Designing a nanobody against a HicB-like antitoxin

The target, a HicB-like antitoxin domain-containing protein from Chloroflexota: MRRIIIHRSDPDEEVPYWVECPSLGIASMGESIDDAIRMIREAIALHIEDLIAHGEPVPPPDSASIPAEQSLVVDA

The starting nanobody, numbered sequentially along its chain: EVQLVESGGGLVQAGGSLRLFCAASGFTVSSNEMAWLRQAPGKRREWVALISTPGLPQYAKSVKDRFTISRDNAKNTVSLQMNSLKPEDTAIYFCAKVDFSSGPRFDSWGQGTQVTVSS

Co-folded model of the target and the binder:
């Protein structure tokens, strides 16, 4: 279970939404909020698998301070 | 220092295929999020495809299932296989490094490669 932050991009950016997972230091983007959430869930799963495969520590879900913004919890 | 050089563009009939190449120098493609962008005449630059550091591809809806992004870590290159091309795919295509530090920023330094799809 990890928190994500959904951001709306500036109007002149190439994608309308981006999303970050602060505990893992990764991000994704999408043409809709649903696309961005789907992509960050997949990216979280792959990043954790990659950390484990390389013998690196997996940061705990609460290892990042998240300011008061749109913050969601995803199962990944 | 940091360079991205796009190639492989050309003129193709609708329904045809092209493969674009991006040669990177000054940094390692496997350690970065890499993307393809495109810009048609009179339009804003738009995102086409992305490949993440662990190798997860993402595609814009308009190209999903027709385009495939890949990379060759040994040659330090990124490729875009474009199938079932349509006239609306006509654009200059750019390779970019993606920086998420304060939102997705597409750092494109190359001249791009022109893709023209005739009907």
């Amino acid at each position: 279970m990890r928190r994500i932050i959904i951001h709306r991009s500036d109007p002149d950016e190439e994608v309308p939404y981006w999303v970050e997972c602060p505990s893992l230091g990764i991000a994704s983007m999408g043409e809709s909020i649903d696309d961005a959430i789907r992509m960050i869930r997949e990216a979280i799963a792959l990043h954790i698998e990659d950390l484990i495969a390389h013998g690196e520590p997996v940061p705990p879900p609460d290892s990042a301070s998240i300011p008061a913004e749109q913050s969601l919890v995803v199962d990944a | 220092e940091v360079q991205l050089v796009e190639s492989g563009g050309g003129l193709v009939q609708a329904g045809g295929s092209l493969r674009l190449f991006c040669a990177a120098s000054g940094f390692t493609v496997s350690s970065n999020e890499m993307a393809w962008l495109r810009q048609a005449p009179g339009k804003r630059r738009e995102w086409v495809a992305l490949i993440s550091t662990p190798g997860l591809p993402q595609y814009a809806k308009s190209v999903k299932d027709r385009f495939t992004i890949s990379r060759d870590n040994a040659k330090n290159t990124v490729s875009l296989q474009m199938n079932s091309l349509k006239p609306e795919d006509t654009a200059i295509y750019f390779c970019a490094k993606v920086d998420f530090s304060s939102g997705p920023r597409f750092d494109s330094w190359g001249q791009g490669t022109q893709v023209t799809v005739s009907s």

All structures and binding outcomes here are computed predictions, and none has been measured.

1. The starting binder has no reliable placement on the target, so Pro57 in its CDR2 loop has no contacts to describe. What is the expected outcome of mutating Pro57 to Gly? Probably unchanged binding. The binder still finds no definite position, and the starting design remains the baseline.

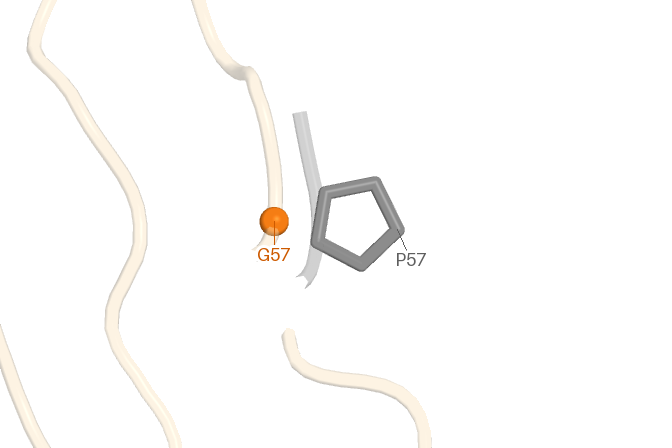
Pro57 to Gly, with the old side chain gray and the new one orange; target residues are blue in close-ups, but none is near enough to draw here. Only one of the repeated predictions is pictured each time, with dashes for its possible hydrogen bonds; the text counts only contacts that most of the models share.

2. This round mutates Glu33 to Tyr in CDR1 and Pro54 to Ile in CDR2, where no partners can yet be assigned. Should we worry about binding? No, it is predicted to improve, and the pair enters the baseline. The binder now has a defined position: Tyr33 hydrogen-bonds to the backbone of target Ala27, and Ile54 rests against target His47 and Asp50. Either contact, or both, may help anchor it.

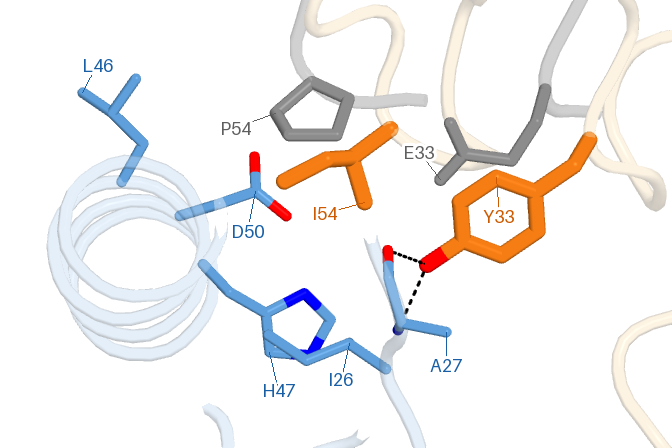
Pro54 to Ile and Glu33 to Tyr, with target Ile26, Ala27, Leu46, His47 and Asp50.

3. Leu50 in CDR2 lies against target Met29. Does Leu50 to Lys make the nanobody bind better? No, predicted binding is far worse, and Leu50 stays. The binder loses its defined position, probably because a charged group is costly to bury against a nonpolar methionine.

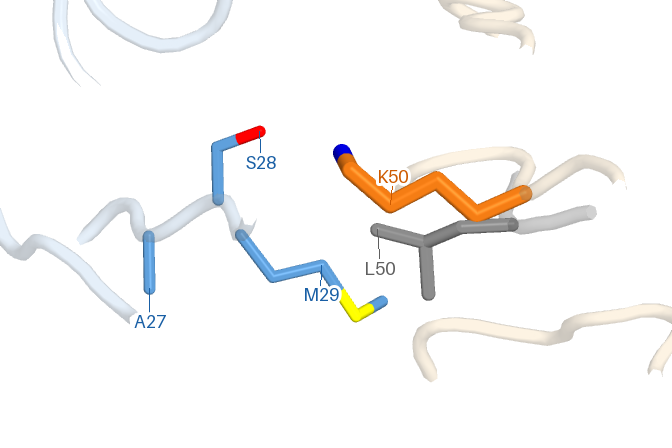
Leu50 to Lys, with target Ala27, Ser28 and Met29.

4. In CDR2, Ile54 touches target His47 and Asp50, while Leu56 touches target Leu46. Is Ile54 to Val with Leu56 to Gly a gain or a loss? A predicted loss, so neither is kept. The complex can no longer be placed reliably. Both mutations remove nonpolar surface that meets the target's helix, a likely cause, though their shares cannot be separated.

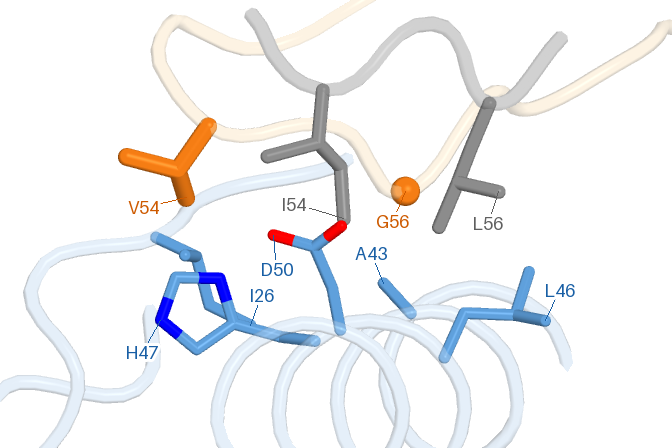
Ile54 to Val and Leu56 to Gly, with target Ala43, Leu46, His47 and Asp50.

5. In CDR3, Pro104 sits against target Trp18, Arg105 grazes target Glu13, and Phe106 contacts target Glu14 and Met29. What should we expect from Pro104 to Met, Arg105 to Lys and Phe106 to Asn together? Probably improved binding, and this prediction makes the variant the baseline. Met104 keeps the Trp18 contact, Lys105 forms a salt bridge with target Asp10, and Asn106 has no lasting partner. Binder Gln58 and Lys61 also reach target Ala43 and Arg38, respectively. The new charge pairing may help, but no single mutation can take the credit.

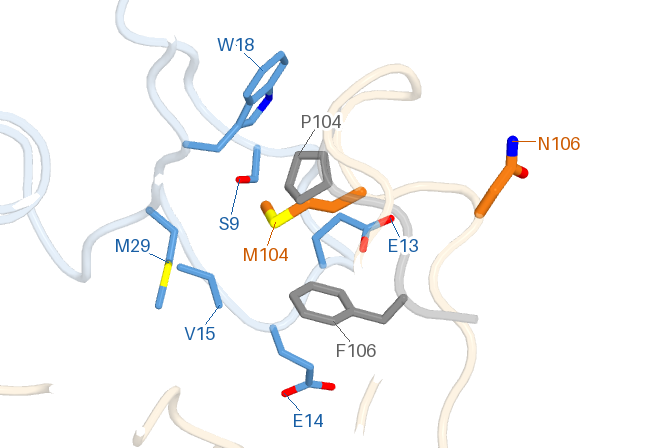
Pro104 to Met and Phe106 to Asn, with target Glu13, Glu14, Trp18 and Met29.

6. Binder Ile54 leans on target His47 and Asp50, and binder Lys105 pairs with target Asp10. Is Ile54 to Pro with Lys105 to Arg cause for concern? Yes, binding is predicted to worsen, and the baseline stands. The binder shifts, putting its Pro54 against target Gly25, Ile26 and His47. Its Arg105 hydrogen-bonds to target Ser9, forms a salt bridge with Glu13 and touches Trp18. Meanwhile, binder Leu56 leaves target Leu46, and binder Gln58 loses its packing with target Met39 and its hydrogen bond to Glu42. Those losses along the helix may outweigh the new contacts.

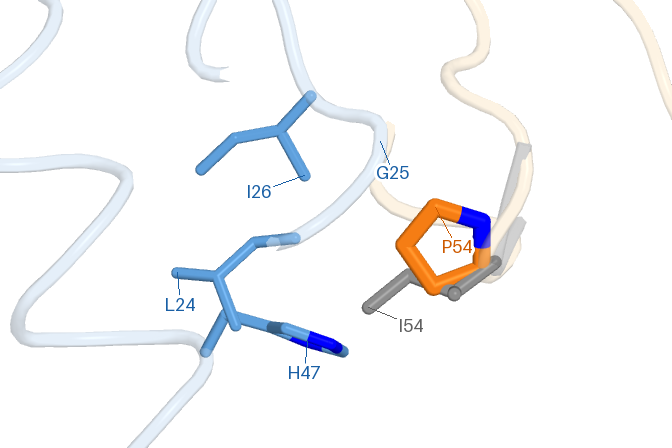
Ile54 to Pro, with the old binder laid onto the new pose beside target Leu24, Gly25, Ile26 and His47.

7. Binder Tyr33 hydrogen-bonds to the backbone of target Ala27. Does Tyr33 to Trp strengthen binding? No, it is predicted to be much weaker, so Tyr33 stays. Trp33 lies against target Ile26 and Ala27, and binder Arg44 gains a hydrogen bond to the backbone of target Glu14. The bond to Ala27 is gone, however, which suggests that a larger ring cannot make up for tyrosine's hydroxyl.

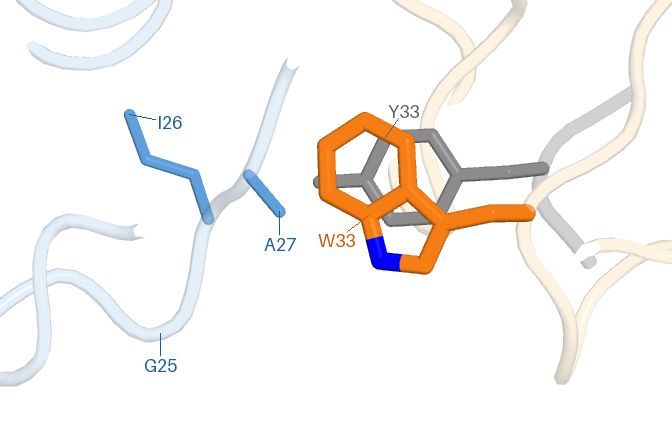
Tyr33 to Trp, with target Gly25, Ile26 and Ala27.

8. Binder Ile54 still contacts target His47 and Asp50. Would Ile54 to His count as a gain or a loss? A predicted gain, and His54 joins the baseline. It keeps the contact with target His47, while binder Leu56 takes up target Asp50. A polar ring may suit this partly polar end of the helix and let the nearby leucine settle closer.

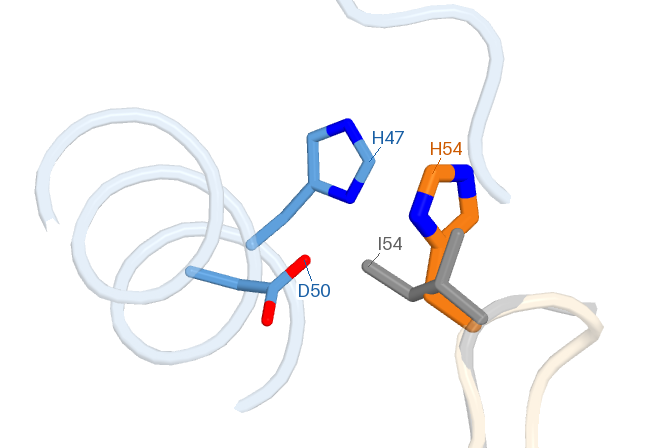
Ile54 to His, with target His47 and Asp50.

9. Binder Leu50 now touches target Ser28 and Met29, while binder Asn106 has no consistent partner. What is the likely outcome of Leu50 to Trp with Asn106 to Phe? Binding is expected to improve, and both are carried forward. Trp50 spans target Ala27, Ser28 and Met29, and Phe106 meets target Glu14. Target Glu13 gains a salt bridge with binder Lys105 and a backbone hydrogen bond from binder Arg44, although binder Arg44 and Trp47 let go of target Glu31. Broader coverage of the target's strand and loop plausibly helps, with neither mutation tested alone.

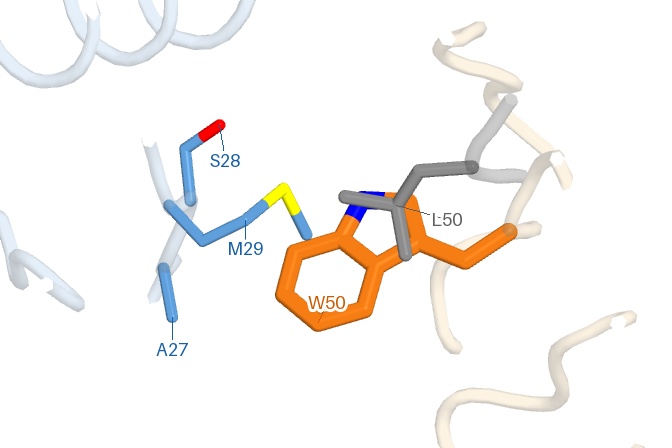
Leu50 to Trp, with target Ala27, Ser28 and Met29.

10. Binder Trp50 covers target Ala27 through Met29, and binder Phe106 rests on target Glu14. Might Trp50 to Leu with Phe106 to Tyr damage binding? Yes, the predicted damage is large, and both are discarded. Leu50 reaches only target Met29. Tyr106 keeps its contact with target Glu14, but framework Leu37 of the binder loses its own. Reduced coverage of the strand is a likely cost, and the added hydroxyl may also disturb the fit around Glu14.

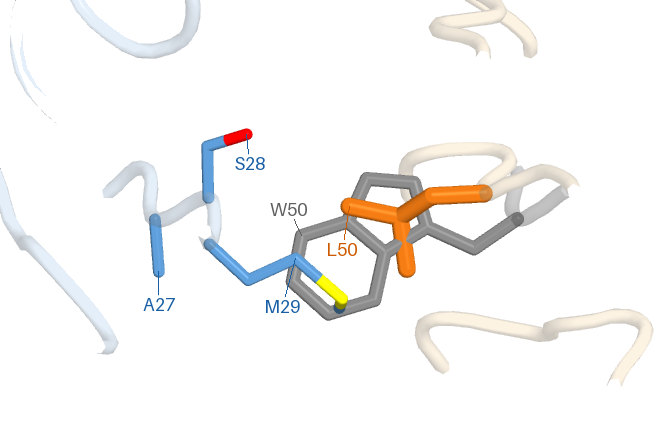
Trp50 to Leu, with target Ala27, Ser28 and Met29.

11. Binder Trp50 lies along target Ala27 through Met29, His54 meets target His47, and Met104 meets target Trp18. Do Trp50 to Leu, His54 to Pro and Met104 to Phe improve binding? No, modelled binding falls, and the baseline holds. Leu50 touches only target Met29, and Pro54 merely brushes target His47 and Asp50. Phe104 spreads over target Trp18 and Ala27 through Met29, while binder Phe100 loses Trp18. The new ring apparently cannot repay the packing lost elsewhere.

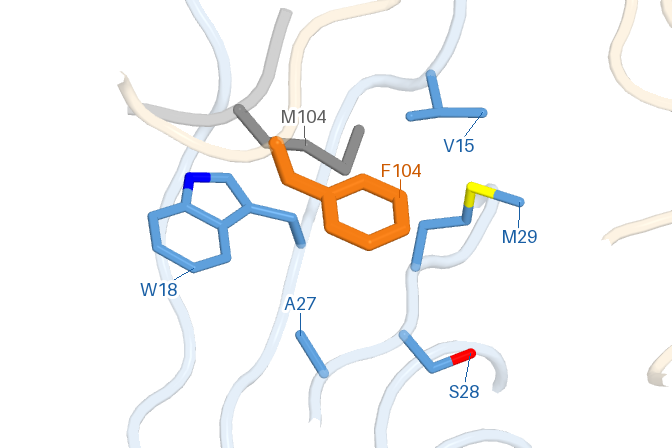
Met104 to Phe, with target Val15, Trp18, Ala27, Ser28 and Met29.

12. Binder Trp50 covers the same strand, Gly103 skims target Trp18, and Lys105 forms salt bridges with target Asp10 and Glu13. Do Trp50 to Arg, Gly103 to Ser and Lys105 to Ile add up to a gain or a loss? A large predicted loss, so none is kept. Arg50 touches target Met29 and hydrogen-bonds to the Ala27 backbone, Ser103 hydrogen-bonds to target Asp10, and Ile105 contacts target Val15 and Trp18. Yet the salt bridges disappear, and binder Met104 leaves Trp18. These losses, or the charge placed beside Met29, could be responsible.

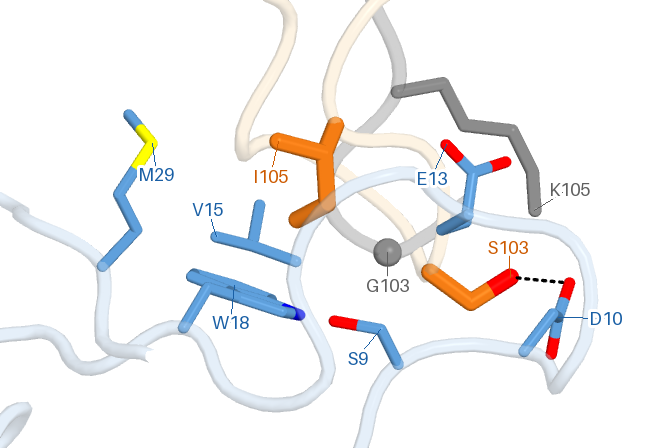
Lys105 to Ile and Gly103 to Ser, with target Asp10, Glu13, Val15 and Trp18.

13. Gln58 in CDR2 hydrogen-bonds to target Ser28, Glu42 and the Met39 backbone, and fits against Met39 and Ala43. What is expected of Gln58 to Lys? Greatly diminished binding is predicted, so Gln58 stays. Lys58 still touches target Met39 and forms a salt bridge with target Asp35, but the binder shifts and its Trp47 leaves target Met29 and Met39. Glutamine's amide both donates and accepts hydrogen bonds, whereas lysine only donates, so it probably cannot sustain the same network.

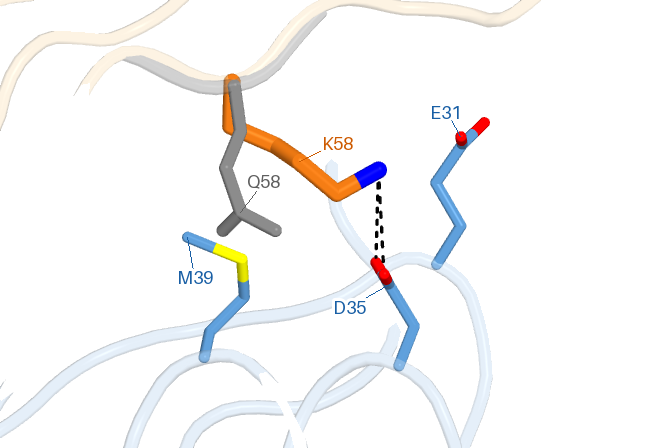
Gln58 to Lys, with the old binder laid onto the new pose beside target Glu31, Asp35 and Met39.

14. Binder Met104 rests against target Trp18. Should Met104 to Val worry us? Yes, binding is predicted to worsen sharply, and Met104 is retained. Val104 still touches Trp18, but binder Phe100 no longer does. Binder Tyr33 also loses its hydrogen bond to target Ala27, and binder Leu56 loses target His47. A short side chain that branches near the backbone may fit less easily than flexible methionine, unsettling the wider interface.

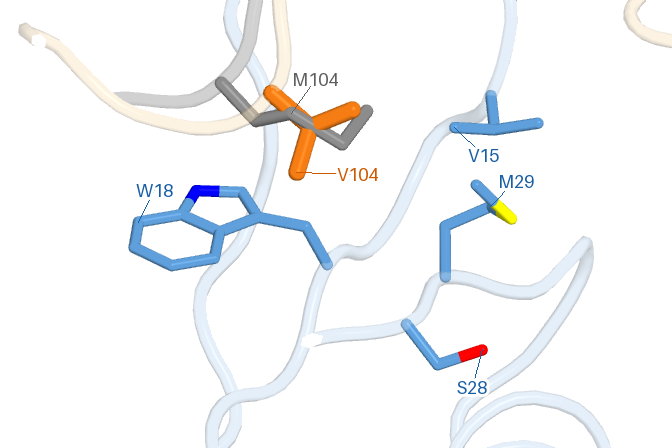
Met104 to Val, with target Val15, Trp18, Ser28 and Met29.

15. Binder Trp50 spans target Ala27 through Met29, and Met104 contacts target Trp18. Does pairing Trp50 to Phe with Met104 to Val beat the baseline? No, computed binding is far worse, and the pair is dropped. Phe50 touches target Met29 and Met39, and Val104 stays on Trp18, but the binder moves, pulling its Leu37 and Arg45 off target Glu14. Since Val104 alone is already very costly, this round says little about Phe50.

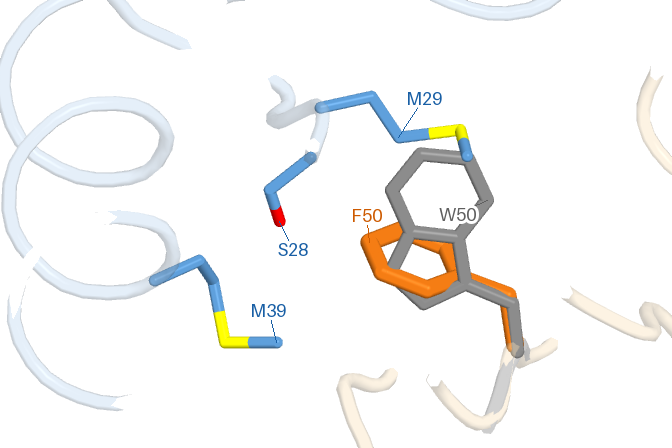
Trp50 to Phe, with the old binder laid onto the new pose beside target Ser28, Met29 and Met39.

16. Binder Tyr33 bonds to the backbone of target Ala27, and Phe100 in CDR3 sits against target Trp18 and Ala27. Is Tyr33 to Arg with Phe100 to Leu a gain or a loss? A heavy predicted loss, leaving the baseline as it is. Arg33 hardly reaches Ala27, and Leu100 keeps Ala27 but loses Trp18. The missing hydrogen bond and the missing aromatic contact are both plausible causes.

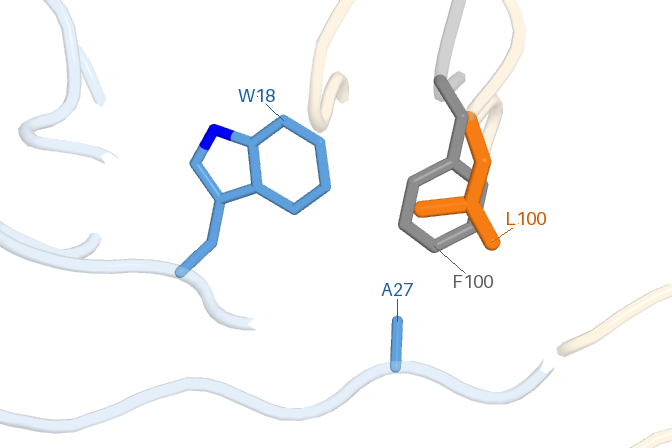
Phe100 to Leu, with target Trp18 and Ala27.

17. Tyr59 in CDR2 only grazes target Met39, while binder Met104 lies on target Trp18. What should follow from Tyr59 to His with Met104 to Ile? Much weaker binding is expected, and neither is adopted. His59 remains peripheral and Ile104 still meets Trp18, but binder Phe100 loses Trp18 and binder Leu37 loses target Glu14. Isoleucine branches near the backbone as valine does, which points toward position 104 without clearing His59.

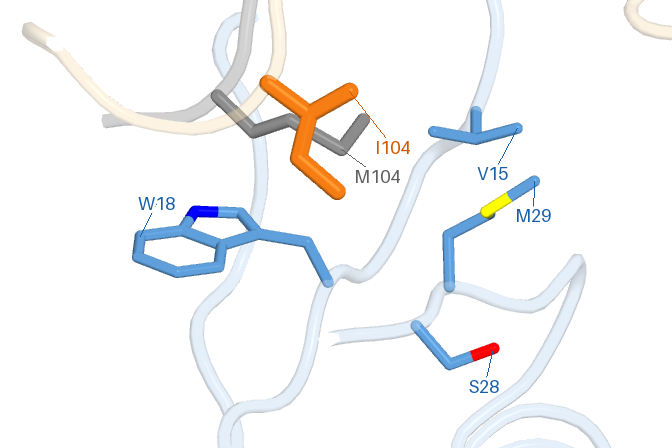
Met104 to Ile, with target Val15, Trp18, Ser28 and Met29.

18. Binder Phe106 rests against target Glu14. Could Phe106 to Trp harm binding? Yes, binding is predicted to weaken, so Phe106 stays. Trp106 keeps Glu14 and adds target Met29, so the contacts do not explain the decline.

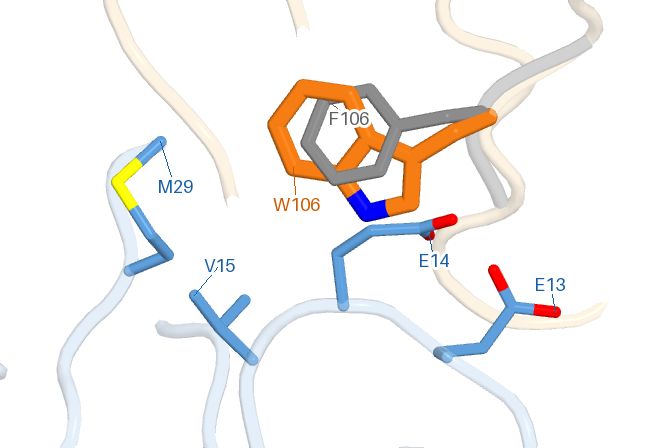
Phe106 to Trp, with target Glu13, Glu14, Val15 and Met29.

The best design is the baseline set in round 9, which has a well-defined modelled interface and is predicted to bind far better than the start. It carries Glu33 to Tyr, Leu50 to Trp, Pro54 to His, Pro104 to Met and Arg105 to Lys, with position 106 back at its original Phe.

Its sequence: EVQLVESGGGLVQAGGSLRLFCAASGFTVSSNYMAWLRQAPGKRREWVAWISTHGLPQYAKSVKDRFTISRDNAKNTVSLQMNSLKPEDTAIYFCAKVDFSSGMKFDSWGQGTQVTVSS

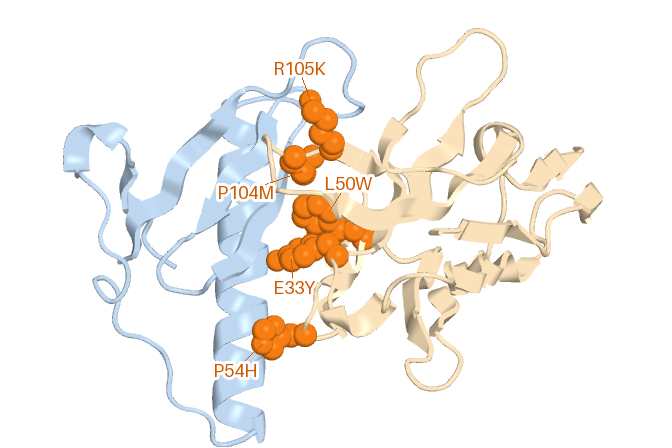
The final complex, with the target pale blue, the binder pale orange and the side chains that differ from the start as orange spheres.

Along the target's strand from Ala27 to Met29, the predictions favor a broad aromatic side chain at binder position 50 and a tyrosine at 33 that hydrogen-bonds to the backbone. Against the target's helix, they favor the binder's Gln58 amide, its His54 ring and its nonpolar Leu56, supported by framework Trp47 on target Met29 and Met39 and framework Lys64 paired with target Glu42. Target Trp18 is best served by the binder's flexible Met104 and aromatic Phe100. The target's acidic loop, with Asp10, Glu13 and Glu14, is met by positive side chains at binder positions 44, 45 and 105, while binder Leu37 and Phe106 lie against Glu14.

The single mutations argue against Lys at 50 or 58, Trp at 33 or 106, and Val at 104. With less certainty, the combined mutations argue against Pro at 54, trimming 56 or 100, Ile at 104 and removing the charge at 105. Throughout, the predictions favor changes that preserve the surrounding fit, since an added salt bridge or a larger ring can cost more elsewhere than it gains.